# Tuning a minibinder against a plant lipid transfer protein domain

The target is a bifunctional inhibitor/plant lipid transfer protein/seed storage helical domain-containing protein from commelinids.

Target sequence: MKMKAITLLCIYTLFCFTTQPPFAAAVTCDVSQLSPCMGPILYGSATPPACCSSLKMQQACFCQYARNPTYSGYVYGSNGRRVASDCKVSLPRC

Starting design, a 93-residue minibinder: SPLTVADAAMHLRRSKDNPSNVLFVLSLFADSVRNRYQRIAAELAADPGAEDADDKRRALRHLARLYRVAERGKAEIERGTGDVDEIVALLEQ

Predicted structure:
């Protein structure tokens, strides 16, 4: 029975670890990866495929970026919402 | 690919009559520079005797200068005293 009690504790500990996003922690969030979206965001130009690819890859990072008021103002502004819609990416509420 | 000085300068020149756009570009550039600085600094700390260590030290000095120009430029634009053309000229040095 000692093995089962230790196993349950390890499973519980692993479960607590897995509630953290381990792959998100391994992914370095780099806002410059969104540079293909600058034209659409700043000027309202057409949303290129490279912007959409970058948005999808960086999706786990959006709340980290949104802590900067400068970025959140653009992300949740009219151009940011249009770009997210064009790319079929949901904007999280942080 | 990294956000270059040339890319940042182009967007700053295009946006110079829109302070919000200028702040967005400077913020994105500063964060890109900081991320690159942190990566190179960590590599250098892990292997300070590497064959390219002097190149990395030189890159860190350049990135530190770019970061200072961008952050000062942001503060000037926020105060309403910034000159976008002067900020761009300092970045391009």

All structures and binding effects described here come from computation, and none is an experimental measurement.

The starting design meets the target with two helices. From the first, binder His11, Arg14 and Ser15 gather around target Tyr43, with His11 also touching target Met38. Along the second, binder Phe24, Val25 and Leu28 cover a largely hydrophobic surface formed by target Val31, Met38, Ile41, Leu42, Thr70, Tyr71 and Tyr74. Binder Ser20 and Asn21 hydrogen-bond to target Tyr74, and binder Ser27, Leu28 and Asp31 to target Tyr71.

Each design adds mutations to the running best, initially this starting design, and is compared with it.

## 1. What happens with L3W+S27M?

Result: The pair is predicted to weaken binding. In a binder loop, Trp3 lies against target Ser32, Ser35 and Met38, which leucine only grazed. On the second helix, Met27 reaches target Asn68 and Thr70, but binder positions 27 and 28 lose their backbone hydrogen bonds to target Tyr71. The added bulk may unsettle that tyrosine, though neither mutation is isolated.

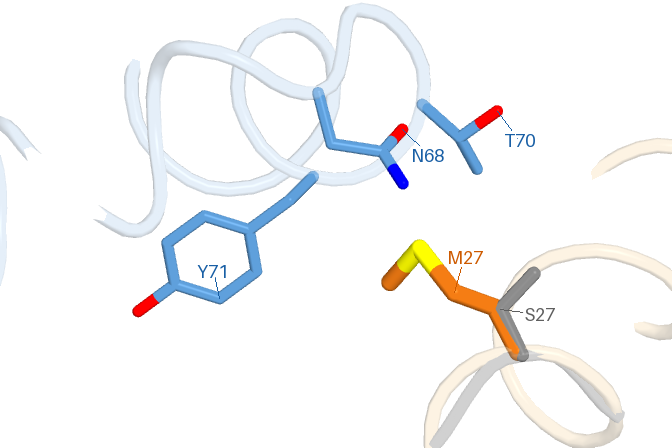
S27M near target Asn68, Thr70 and Tyr71, with the old binder laid onto the new pose; in close-ups the old side chain is gray, the new one orange and target residues blue. Throughout, dashed lines are the polar contacts of just the one model drawn; the text counts only contacts that most of the models share.

## 2. How does F24I+L28F fare?

Result: The calculation disfavors it. Both positions lie on the binder's second helix. Ile24 no longer reaches target Ile41, while Phe28 keeps leucine's contacts and adds target Leu34. One hydrophobic side chain shrinks as the other grows, and this design alone cannot separate their effects.

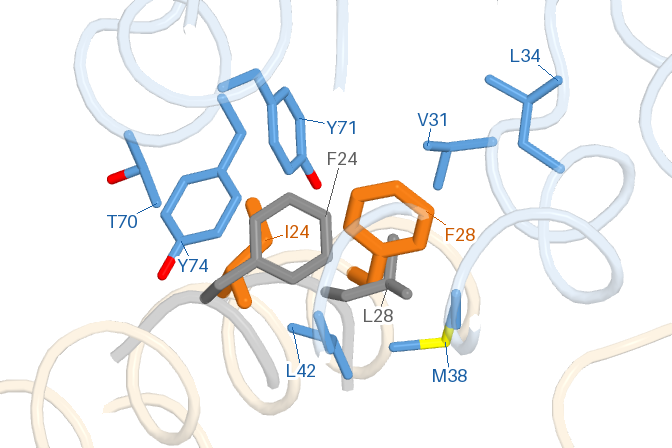
F24I+L28F among target Val31, Leu34, Met38, Leu42, Thr70, Tyr71 and Tyr74.

## 3. What is the effect of S32T+R39K?

Result: The mutations are predicted to be tolerated. Farther along the second helix, binder Thr32 rests against target Ser32, which serine only brushed. Binder Lys39 gives up arginine's faint contact with target Asp30. Both are conservative swaps at the rim, which may explain the indifference. The running best is unchanged.

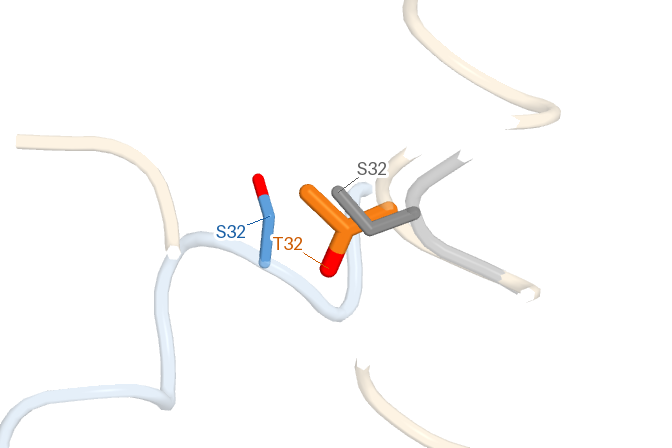
Binder mutation S32T beside target Ser32.

## 4. What does H11W+R14T do?

Result: It is expected to reduce affinity. On the first helix, Trp11 keeps contact with target Met38 and Tyr43 and adds target Gly39, but loses histidine's hydrogen bond to Tyr43. Thr14 still touches that tyrosine, as arginine did. The lost bond is a plausible cost, although shortening residue 14 may also contribute.

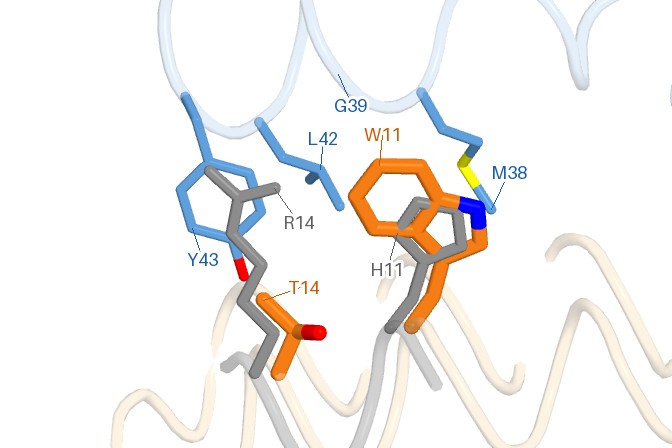
H11W+R14T with target Met38, Gly39, Leu42 and Tyr43.

## 5. How does L3H+F24N compare?

Result: This pair is predicted to be severely damaging. The complex cannot be modelled reliably, so the new contacts are unknown. Binder Leu3 was peripheral, whereas Phe24 lay among target Ile41, Leu42, Thr70, Tyr71 and Tyr74. A small polar amide in that hydrophobic site is the likelier cause, but the mutations are not separated.

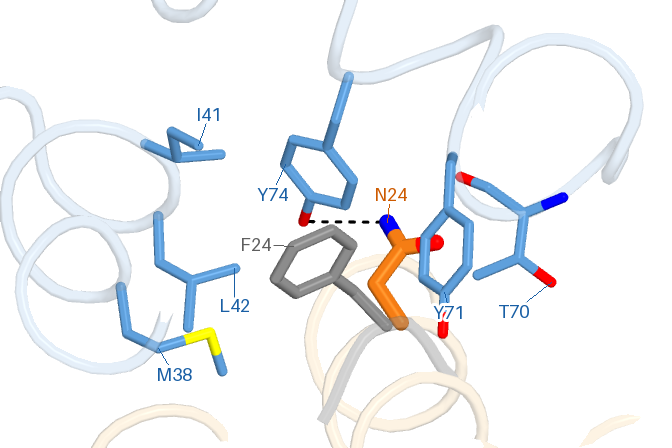
F24N with target Met38, Ile41, Leu42, Thr70, Tyr71 and Tyr74.

## 6. What about F24I alone?

Result: The predicted effect is negative. Binder Ile24 retains target Leu42, Thr70, Tyr71 and Tyr74 but again misses Ile41, and binder Ser20 loses its backbone hydrogen bond to target Tyr74. Hydrophobicity alone seems insufficient: a short, branched side chain probably fills this site less well than a flat ring. This mutation could account for the outcome of design 2.

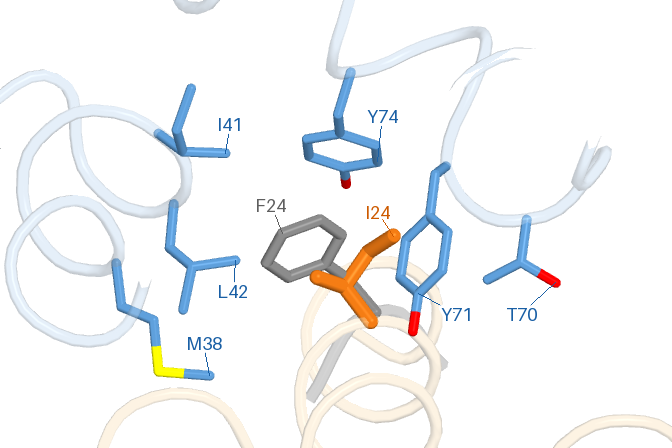
F24I with target Met38, Ile41, Leu42, Thr70, Tyr71 and Tyr74.

## 7. What follows from S15E?

Result: S15E is predicted to weaken binding. On the first helix, glutamate leans against target Tyr43 without making serine's hydrogen bond. Binder Asn21 also loses its bond to the backbone of target Leu42, and binder Phe24 its contact with target Thr70. A small, neutral hydroxyl appears to suit this spot better than a long, charged side chain.

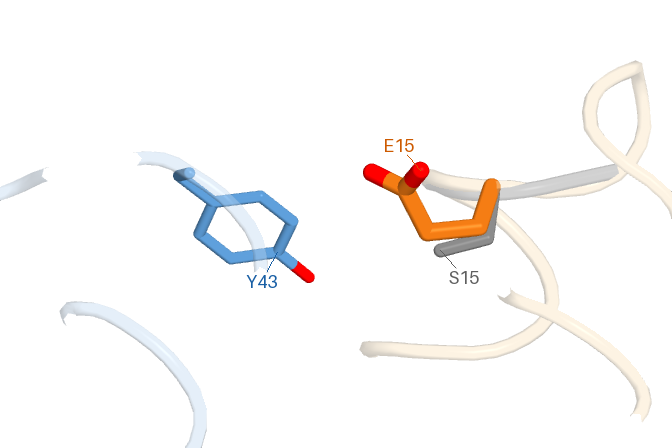
S15E beside target Tyr43, with the old binder laid onto the new pose.

## 8. How does S20N+R39K fare?

Result: Predicted binding is about the same, and neither mutation is kept. At the start of the second helix, Asn20 touches target Tyr74 and hydrogen-bonds to it through the backbone, just as serine did. Such a bond needs no particular side chain. Binder Lys39 again has no lasting target contact.

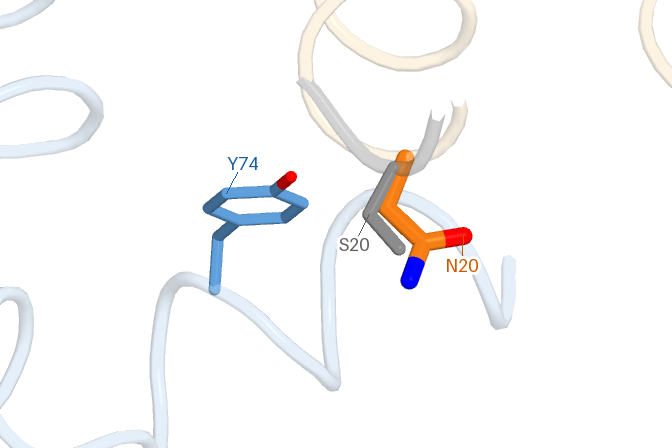
S20N beside target Tyr74.

## 9. What does F24Y do?

Result: It is predicted to be tolerated, with no gain to carry forward. Binder Tyr24 keeps target Ile41, Leu42, Tyr71 and Tyr74, though it loses Thr70. Compared with isoleucine, this suggests that the aromatic ring and its reach to Ile41 matter. The added hydroxyl finds no hydrogen-bond partner on the target.

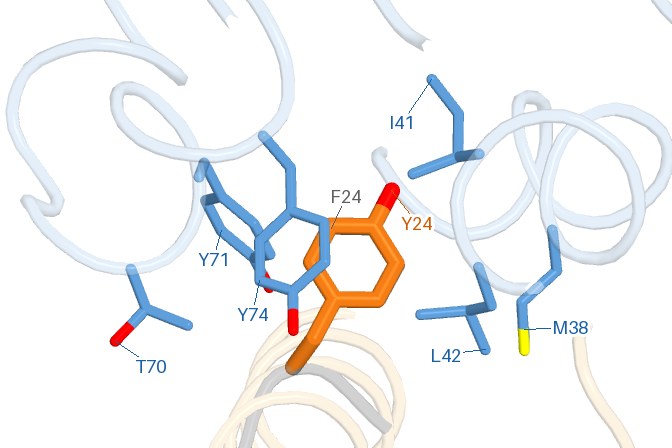
F24Y with target Met38, Ile41, Leu42, Thr70, Tyr71 and Tyr74.

## 10. What about L28F alone?

Result: L28F is expected to enhance affinity and becomes the running best. Binder Phe28 keeps leucine's contacts with target Val31, Met38 and Tyr71 and extends to target Ser32, Leu34 and Ser35. Binder Phe24 now touches target Met38 too. The larger ring probably fills space that leucine left open, a benefit apparently masked by F24I in design 2.

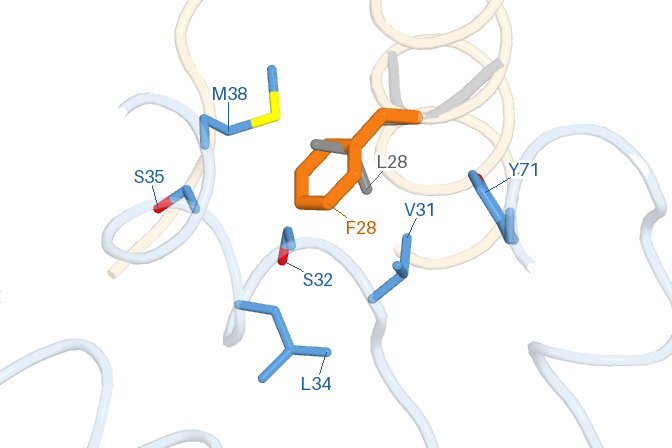
L28F among target Val31, Ser32, Leu34, Ser35, Met38 and Tyr71.

## 11. What is the effect of N18S?

Result: The predicted effect is neutral, so Asn18 stays. This residue lies in the loop between the binder's first two helices, and neither asparagine nor serine contacts the target consistently. Nearby, binder Ser20 gains a hydrogen bond to target Tyr74, with no evident benefit.

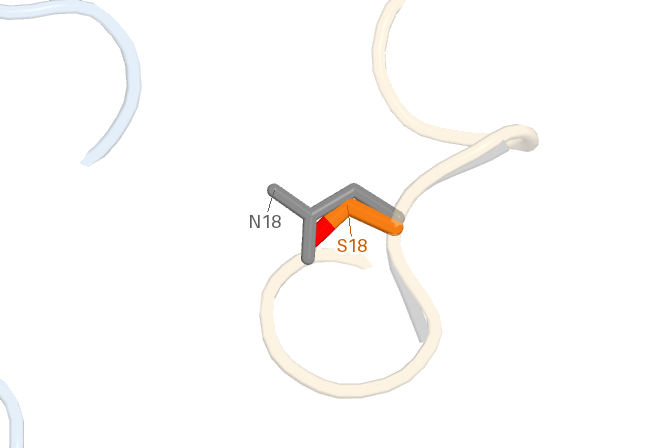
N18S with the old binder laid onto the new pose and no target residue close enough to draw.

## 12. How does S27A compare?

Result: The calculation shows no real preference, and Ser27 remains. Binder Ala27 preserves the contact and backbone hydrogen bond with target Tyr71 and also touches target Thr70. Serine's hydroxyl therefore seems dispensable, as a methyl group serves about equally well.

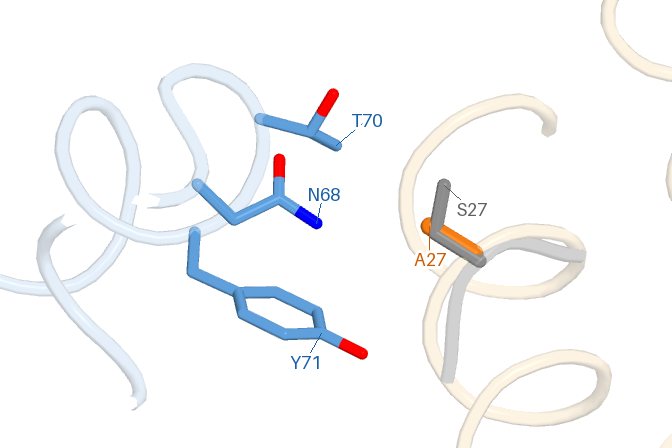
S27A near target Asn68, Thr70 and Tyr71.

## 13. What happens with L3F+S27T?

Result: The pair is predicted to be advantageous, and both mutations join L28F in the running best. Binder Phe3 settles against target Ser32, Ser35 and Met38, where leucine only skimmed the serines. Binder Thr27 adds target Thr70 and keeps its backbone hydrogen bond to target Tyr71, although binder Phe28 loses its own. Modest extra nonpolar surface may help at either site, and the credit cannot be divided.

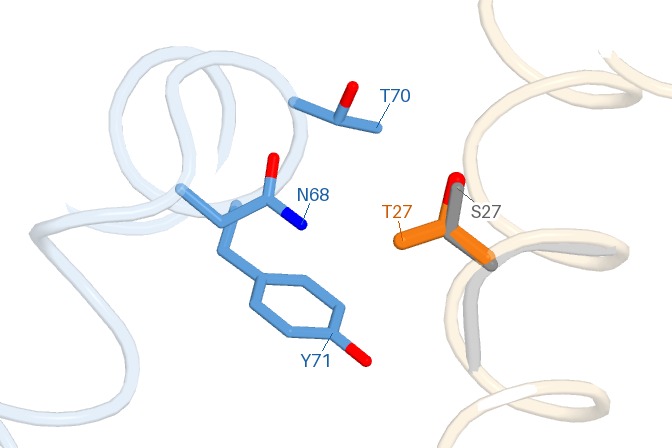
S27T near target Asn68, Thr70 and Tyr71.

## 14. What follows from S20Q?

Result: Expected affinity is essentially unchanged, and the mutation is not adopted. Binder Gln20 keeps the backbone hydrogen bond to target Tyr74 and adds nothing. As with asparagine, this fits a position that works mainly through its backbone.

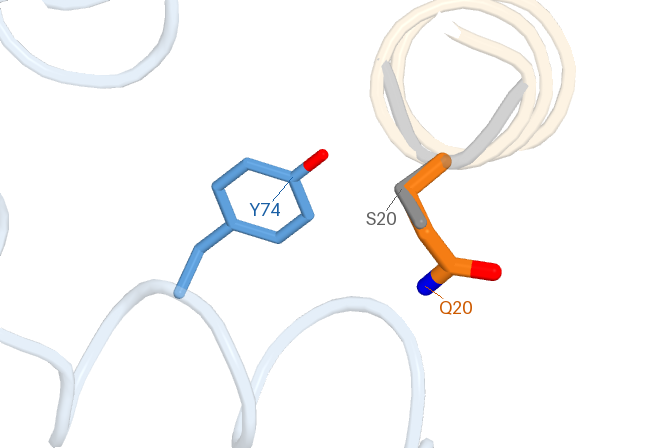
S20Q beside target Tyr74, with the old binder laid onto the new pose.

## 15. What does N21G+F24W do?

Result: It is predicted to weaken binding sharply. Binder Gly21 keeps only a backbone hydrogen bond to target Tyr74, losing asparagine's contact with target Leu42 and its side-chain bonds to Tyr74 and the Leu42 backbone. Binder Trp24 touches the same residues as phenylalanine, while binder Ser15 loses its bond to target Tyr43. Removing the asparagine is a plausible cause, especially as glycine tends to destabilize helices, but crowding by tryptophan cannot be excluded.

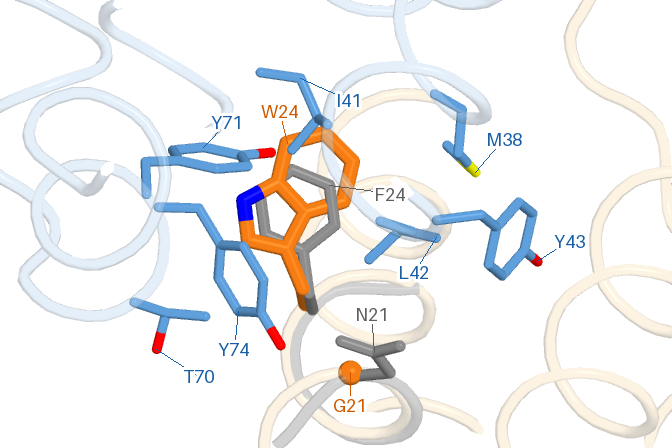
N21G+F24W with target Met38, Ile41, Leu42, Tyr43, Thr70, Tyr71 and Tyr74.

## 16. How does F28L fare?

Result: The reversal is disfavored by the calculation. Binder Leu28 retreats to target Val31, Met38 and Tyr71, giving up Ser32, Leu34 and Ser35. This mirrors design 10 and suggests that the ring's wider coverage still matters with binder Phe3 and Thr27 present.

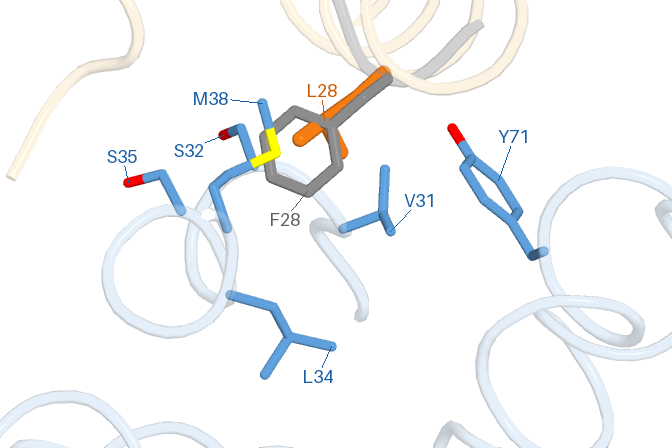
F28L among target Val31, Ser32, Leu34, Ser35, Met38 and Tyr71.

## 17. What is the effect of S15D+S32D?

Result: The predicted effect is negative. Binder Asp15 keeps serine's hydrogen bond to target Tyr43. Binder Asp32 gains a bond to target Ser32 but sits close to target Asp30, which loses the hydrogen bond it has with binder Asn35 in the running best. Repulsion between the carboxylates is a reasonable explanation. Given design 7, an acid at position 15 may cost something too.

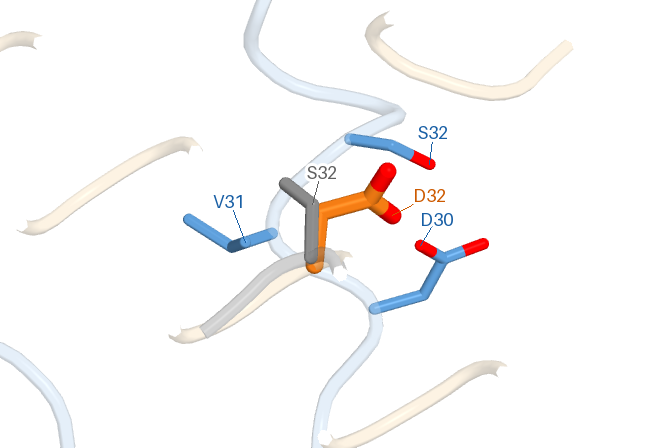
Binder mutation S32D near target Asp30, Val31 and Ser32, with the old binder laid onto the new pose.

## 18. How does F3S+N35I compare?

Result: The pair is predicted to be tolerated but is not retained. Binder Ser3 loses the ring's contacts with target Ser32, Ser35 and Met38. On the second helix, Ile35 trades hydrogen bonds to target Asp30 and the Cys29 backbone for simple contact with Asp30. New contacts, including binder His11 with target Leu42 and binder Val25 with target Met38, may compensate, or these outer positions may simply contribute little.

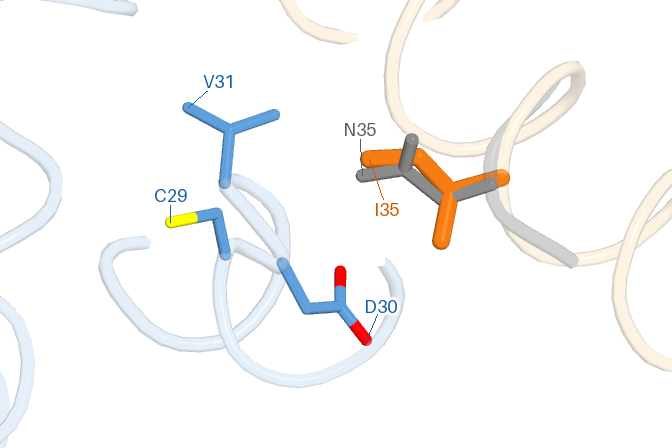
N35I near target Cys29, Asp30 and Val31.

## 19. What happens with R14Y+T27F?

Result: These mutations are expected to reduce affinity. Binder Tyr14 touches target Tyr43, as arginine did. Binder Phe27 adds target Asn68, but neighboring Phe28 stops resting against target Tyr71, even as it regains a backbone hydrogen bond there. Binder Asn35 also loses its bond to target Asp30. As in design 1, bulk at position 27 may disturb the fit around Tyr71, though it is never tested alone.

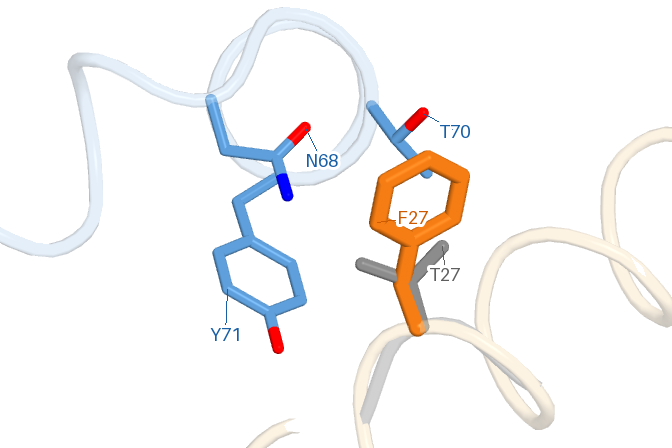
T27F near target Asn68, Thr70 and Tyr71.

## Which design is best overall?

Design 13, carrying L3F+S27T+L28F, is predicted to bind far better than the starting design, and its interface is modelled with confidence.

Final sequence: SPFTVADAAMHLRRSKDNPSNVLFVLTFFADSVRNRYQRIAAELAADPGAEDADDKRRALRHLARLYRVAERGKAEIERGTGDVDEIVALLEQ

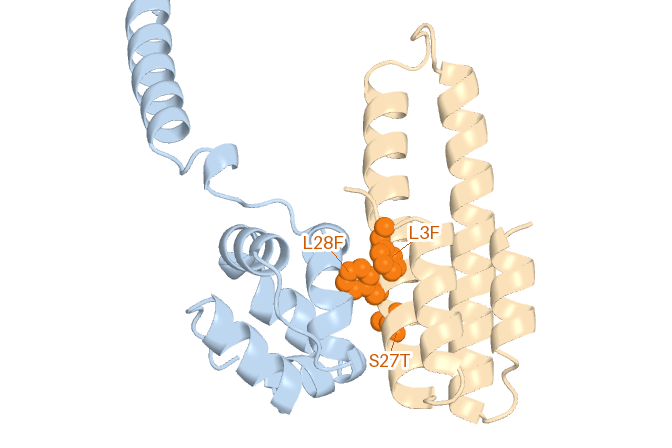
The whole final complex, with the target pale blue, the binder pale orange and the side chains that differ from the start as orange spheres.

## What does this target want from a binder?

The predictions favor aromatic side chains at binder positions 24 and 28. Phenylalanine or tyrosine at 24 spans target Ile41, Leu42, Tyr71 and Tyr74, while phenylalanine at 28 covers target Val31, Leu34, Met38 and their neighbors. L28F is the only mutation with a predicted gain on its own.

Around this core, they favor keeping the polar contacts: binder His11 and Ser15 with target Tyr43, binder Asn21 with target Leu42 and Tyr74, and a small residue such as threonine at 27 beside target Tyr71. Of these, only Ser15 and position 27 are probed individually. Binder Arg14 and Asp31 also remain in contact throughout the final interface's tyrosine rim, with Arg14 changed only in pairs and Asp31 untested. Binder Phe3 adds coverage but may be dispensable, and positions 18, 20 and 39 accept the polar swaps tried.

The calculations argue against isoleucine at binder position 24, leucine at 28 and glutamate at 15. On evidence from paired mutations, they also discourage asparagine at 24, glycine at 21, tryptophan at 11, bulky residues at 27 and an acid at 32 facing target Asp30.